Shaping a nanobody against a FeoA-like protein

The target is a ferrous iron transporter FeoA-like domain-containing protein from Clostridia: MTLKQGKNNQTYQVLSIKTEQKLERRLEALGLTQGTHITILNNDKKGSLTAKFRGTRFALGKRIADHIEVKEVPCS

The starting binder is a nanobody: EVQLVESGGGLVQPGRSLTLSCAASGFTVSSVETGWYRQAPGKQRELVAAIGYELLAYVDSVKGRFTISRDNAKNSIYLQMNSLRPEDTALYYCAAYFLETSKQYWGQGTQVTVSS

Computed backbone of the complex, before any changes:
């Protein structure tokens, strides 16, 4: 599934970032890497997606969010 | 020639607000990632906020208190800082990141001091 499909207040693990290579590297430098746990704060259908991961809050365009592959994180 | 000139720093009391401004030249602020970084004495420079390339990011410690914005007509970037705390004391740098060249440019910095 992609990050764009995520639900509010759910945590996902990043599997891959399938954007342009230079944008992927910039996202990684900002801390968004494979294996990162990311929590969706707001995902309106027409607006940007707001999420957070360890120490940083992001608002991402839906085009970018649709290129980030994720999986659900089991609740433990 | 890429230039970034910060202004608006100063001494303020805790709980007050301050707006930083950054005048850009040599590029259009809407065409790149722009942002604010800060460096406290004895610490590494850290990201405060960034905007561009369909991305808006804030460090968690400024959550809900700081807002980055851009004015394309004035080719300027702003940081609205509310509810300031002593730990926000730092030299604040305006920055521009060019995705195509992977180059980052810095201003000279403006000092923000939050103290009683």
């Amino acid at each position: 599934m992609t990050l764009k499909q995520g639900k509010n207040n759910q945590t996902y693990q990043v599997l891959s970032i399938k954007t342009e290579q230079k944008l992927e590297r910039r996202l990684e430098a900002l801390g968004l890497t494979q294996g990162t746990h990311i929590t969706i704060l707001n995902n309106d259908k027409k607006g940007s997606l707001t999420a957070k991961f360890r120490g940083t809050r992001f608002a991402l365009g839906k085009r970018i969010a649709d290129h980030i592959e994720v999986k659900e994180v089991p609740c433990s | 020639e890429v230039q970034l000139v910060e202004s608006g720093g100063g001494l303020v009391q805790p709980g007050r607000s301050l707006t930083l401004s950054c005048a850009a030249s040599g590029f259009t602020v809407s065409s790149v990632e722009t942002g604010w970084y800060r460096q406290a004495p004895g610490k590494q420079r850290e990201l405060v906020a960034a905007i561009g390339y369909e991305l808006l990011a804030y460090v968690d410690s400024v959550k809900g208190r700081f807002t980055i914005s851009r004015d394309n007509a004035k080719n300027s970037i702003y940081l609205q800082m509310n509810s300031l705390r002593p730990e926000d004391t730092a030299l604040y740098y305006c920055a521009a990141y060019f995705l195509e060249t992977s180059k980052q440019y810095w201003g000279q910095g403006t000092q923000v001091t939050v103290s009683s």

The site spans helices and strands of the target. The helices present the basic Lys22 and Arg26 alongside the hydrophobic Leu23, Leu27, Leu30 and Ile64, while the stretch from Arg57 to Gly61 offers backbone hydrogen bonds to the nanobody's CDR2. Residues are numbered sequentially along each chain, without an antibody scheme. All structures and binding effects here are computed by a model, not measured. We compare each variant with the baseline, the best design so far.

We begin with Glu54→Gly + Leu55→Met, a predicted gain that becomes the baseline. In CDR2, glycine keeps the backbone hydrogen bond to target Gly61 but gives up a salt bridge to Arg63 and contact with Ile64. Where leucine met target Leu27, Phe58 and Leu60, methionine meets Leu30 and Phe58. Its flexibility may suit this hydrophobic patch, though either change could be responsible.

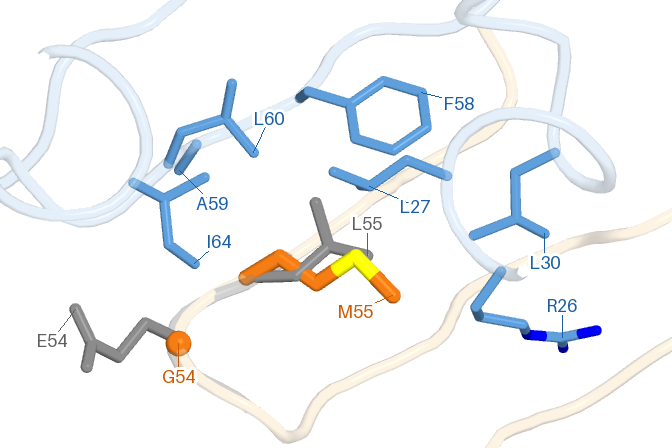
Leu55→Met and Glu54→Gly near target Leu27, Leu30 and Phe58, with old side chains gray, new ones orange and target residues blue. The close-ups each come from a single predicted structure, whose polar contacts are dashed; the text follows the consensus of the predictions, so the two can differ.

Ser102→Glu, in CDR3, is expected to help, and we carry it forward. Serine has no lasting partner, whereas glutamate lies against target Lys22 and forms a salt bridge with Arg25. An acid plausibly complements this basic helix. Binder Met55 also picks up target Leu27.

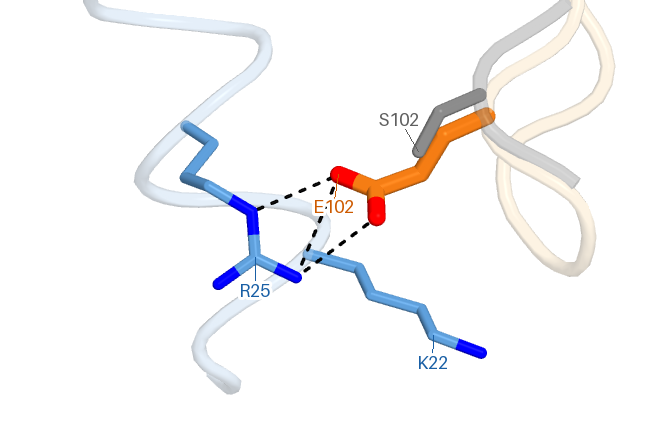
Ser102→Glu with target Lys22 and Arg25.

Leu56→Val + Tyr97→Trp + Glu100→Asp is far less likely to bind, by the model. In the baseline, these binder residues touch target Ala59, Arg26 and Lys22, respectively. The variant cannot be placed reliably on the target, so we cannot tell which disturbance matters most.

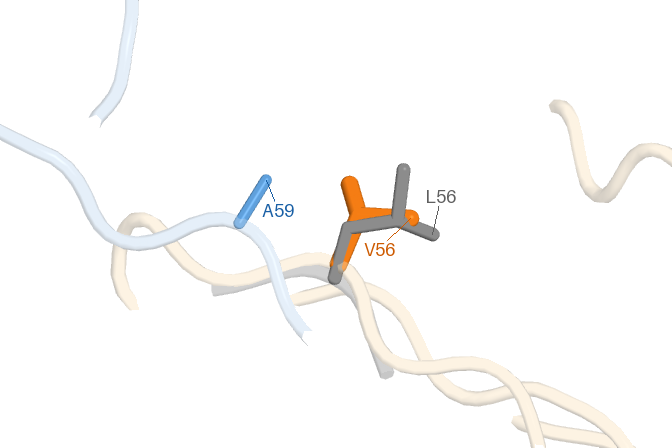
Leu56→Val beside target Ala59.

With Glu33→Thr + Met55→Trp + Tyr97→Gln, we get a large predicted loss. Target Arg26 loses both an acidic partner and an aromatic neighbour, and a bulky ring replaces the methionine against target Leu27 and Leu30. Any of these could explain why no dependable complex emerges.

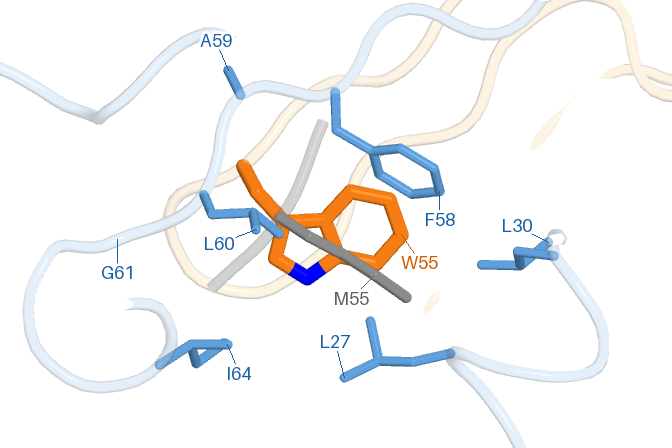
Met55→Trp, overlaid on the earlier design's pose, among target Leu27, Leu30, Phe58 and Leu60.

Tyr53→Phe is expected to hurt. Either CDR2 ring only grazes target Leu23 and Ile64, so direct contacts do not explain the result. Removing the hydroxyl may act indirectly, since binder Met55 loses target Leu27 and binder Glu102 stops resting against target Lys22.

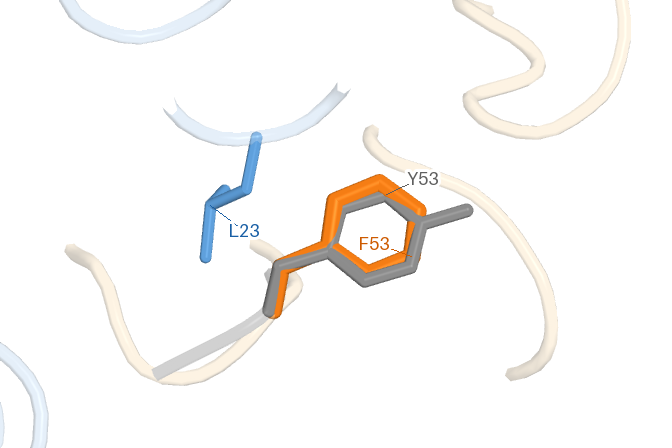
Tyr53→Phe near target Leu23.

Glu33→Asp makes the nanobody much less likely to bind, by the model. This CDR1 glutamate forms a salt bridge with target Arg26. Aspartate keeps the charge but is one carbon shorter, and the binding geometry becomes uncertain, suggesting that reach matters here.

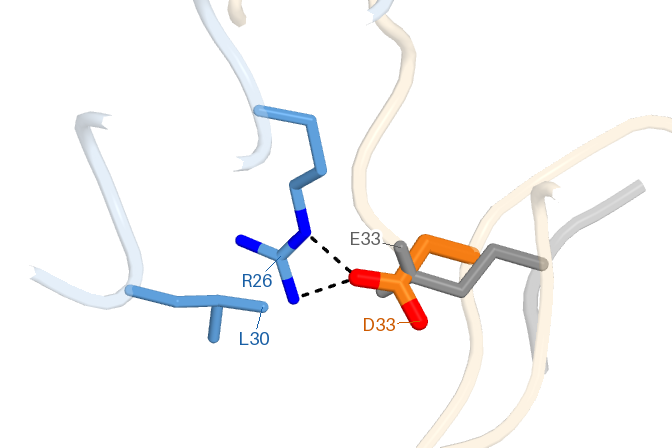
Glu33→Asp with target Arg26 and Leu30.

Tyr58→Glu leaves predicted binding about level, and the baseline stays. This CDR2 position bonds to target Arg57 backbone to backbone, which either residue can do. Binder Leu56 loses its packing against target Ala59, with little apparent net cost.

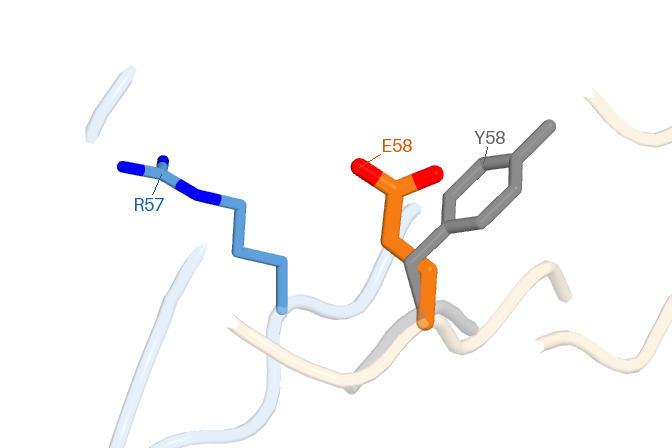
Tyr58→Glu beside target Arg57.

Tyr53→Leu + Tyr97→Glu is expected to hurt badly. It removes the binder's rings near target Leu23 and against Arg26, leaving no trustworthy pose. An acid might seem a natural partner for arginine, but may not replace a ring's broad surface; the two changes' effects remain entangled.

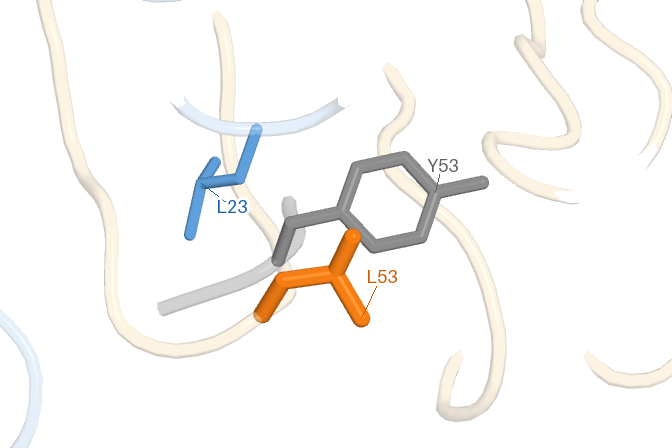
Tyr53→Leu near target Leu23.

For Tyr58→Ile, the outcome is a predicted gain, giving us a new baseline. The backbone hydrogen bond to target Arg57 persists and nothing new appears, so contacts offer no explanation. Isoleucine's preference for strand conformations is one possibility.

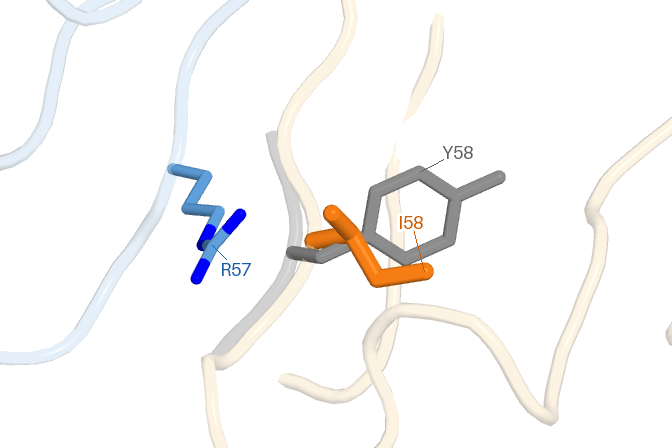
Tyr58→Ile beside target Arg57.

Ala57→Gly + Ile58→Tyr + Glu102→Ser is more likely to bind, by the model, and all three changes go forward. Binder position 58 keeps its backbone bond, and position 102 surrenders target Lys22 and Arg25. Alanine sat against target Phe58; glycine only brushes it, while framework Leu47 now reaches that ring and binder Met55 adds target Leu60 and Ile64.

Notice that two of these changes restore starting residues. This design differs from our first variant only by Gly57, yet ranks above it. Removing a methyl group probably lets the neighbouring side chains settle closer.

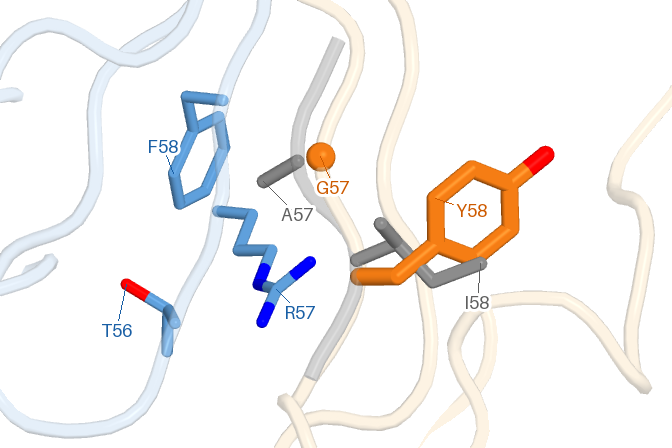
Ile58→Tyr and Ala57→Gly with target Thr56, Arg57 and Phe58.

Leu56→Phe + Leu99→Trp + Thr101→Glu brings a steep predicted loss. In the baseline, Leu56 pairs with the backbone of target Ala59, Leu99 nestles against target Lys22, Leu23 and Arg26, and binder Thr101 has no consistent contact. The larger rings may crowd the interface, but without a credible complex that remains a guess.

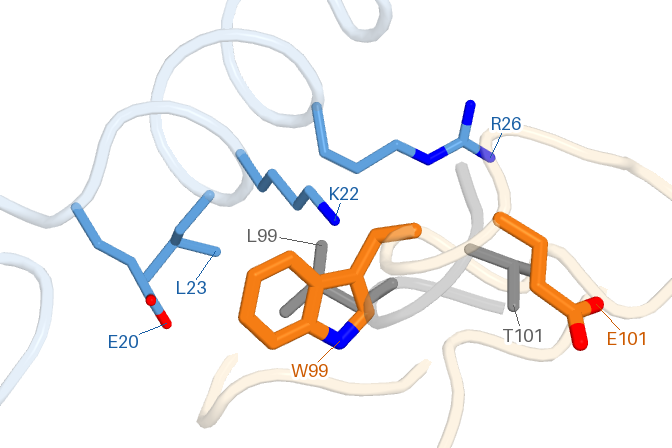
Leu99→Trp and Thr101→Glu near target Glu20, Lys22, Leu23 and Arg26.

Tyr97→Pro is expected to hurt severely. The CDR3 ring that lies against target Arg26 is gone, and the model finds no convincing arrangement. Proline also restricts the backbone, so the cost may combine lost packing with a distorted loop.

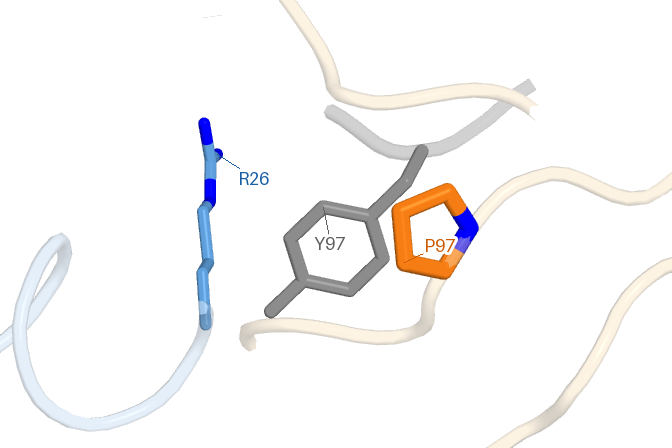
Tyr97→Pro beside target Arg26.

Next is Gly57→Phe, a large predicted loss. Where glycine made only glancing contact, the ring presses on target Leu30, Phe53, Thr56 and Phe58. Binder Met55 and Leu56 also gain packing on target Leu23 and Ala59, respectively. But binder Leu47 loses target Phe58, and Met55 loses target Leu30 and Ile64. The added bulk seems to displace better packing.

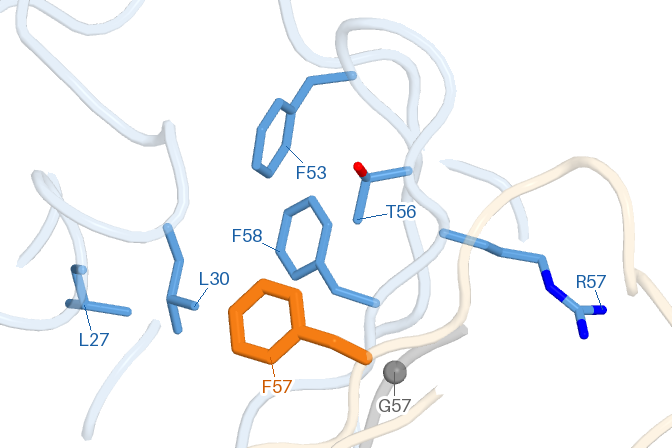
Gly57→Phe among target Leu30, Phe53, Thr56 and Phe58.

After Gly57→Ala + Glu100→Asp, the nanobody is far less likely to bind, by the model. Aspartate preserves the backbone hydrogen bond to target Lys22. Alanine regains target Phe58, but binder Leu47 loses that ring and Met55 loses target Leu60 and Ile64. This reverses the packing gained with glycine, although aspartate may share the cost.

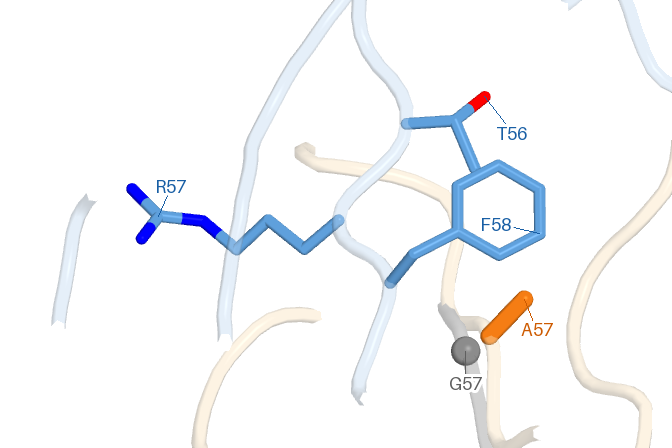
Gly57→Ala with target Thr56, Arg57 and Phe58.

Tyr58→Glu + Tyr97→Trp gives a heavy predicted loss. The original tyrosines meet the backbone of target Arg57 and lie against Arg26, respectively; the variant has no well-defined placement. Since Glu58 alone was neutral in an earlier baseline, suspicion falls on the larger ring at binder position 97.

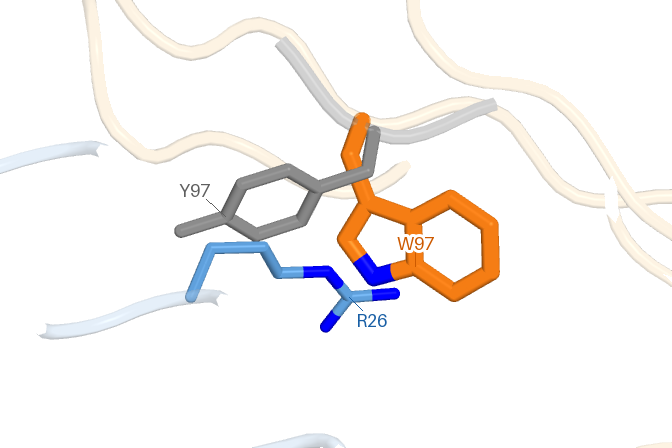
Tyr97→Trp, overlaid on the earlier design's pose, beside target Arg26.

Tyr53→Lys + Tyr58→Arg + Tyr97→Val is expected to hurt greatly. Rings near target Ile64, Arg57 and Arg26 disappear, and the model cannot settle on a complex. Adding positive charge near an already basic site may contribute, but these changes cannot be separated.

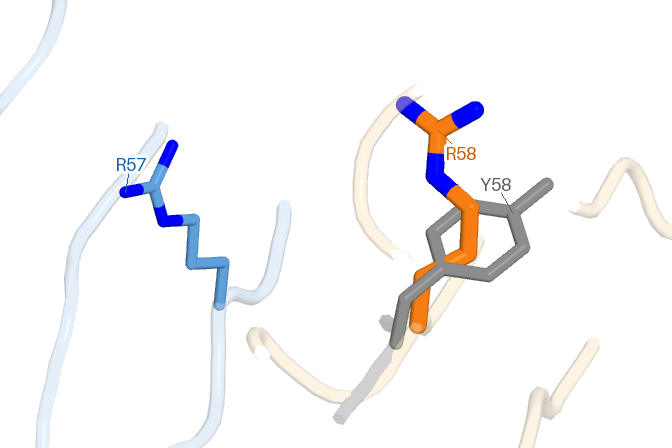
Tyr58→Arg, overlaid on the earlier design's pose, beside target Arg57.

The best design overall carries Glu54→Gly + Leu55→Met + Ala57→Gly. Its interface is confidently modelled, and it is predicted to be far more likely to bind than the start.

Its sequence is: EVQLVESGGGLVQPGRSLTLSCAASGFTVSSVETGWYRQAPGKQRELVAAIGYGMLGYVDSVKGRFTISRDNAKNSIYLQMNSLRPEDTALYYCAAYFLETSKQYWGQGTQVTVSS

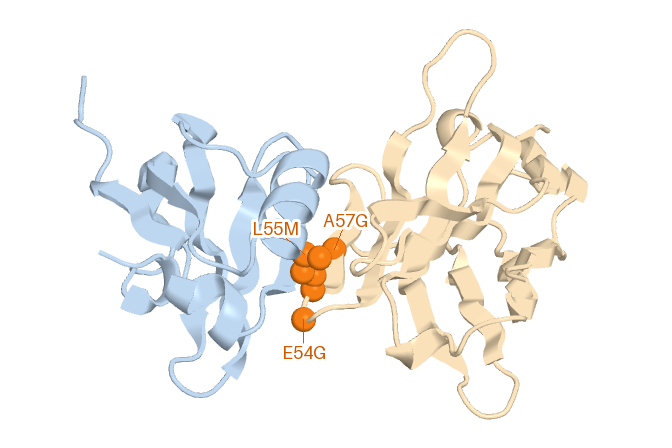
The whole final complex, with the target pale blue, the binder pale orange and side chains that differ from the start as orange spheres.

So what does this target want? Around its Arg26, the predictions favor a full-length glutamate at binder position 33, a hydrogen bond from Tyr37, and packing from Tyr97 and Leu99. Along its strand, they favor backbone pairing from binder positions 54, 56 and 58, with some freedom of side chain at 58, while binder Asp60 forms salt bridges to target Lys52 and Arg57.

For the hydrophobic patch around target Phe58, they favor a flexible nonpolar side chain such as methionine at binder position 55, with glycine at 57 apparently leaving room for it and Leu47. They argue against bulk at binder position 57, shortening Glu33, or removing the hydroxyl of Tyr53. Every variant replacing Tyr97 also fares much worse in the model, though most carry other changes too.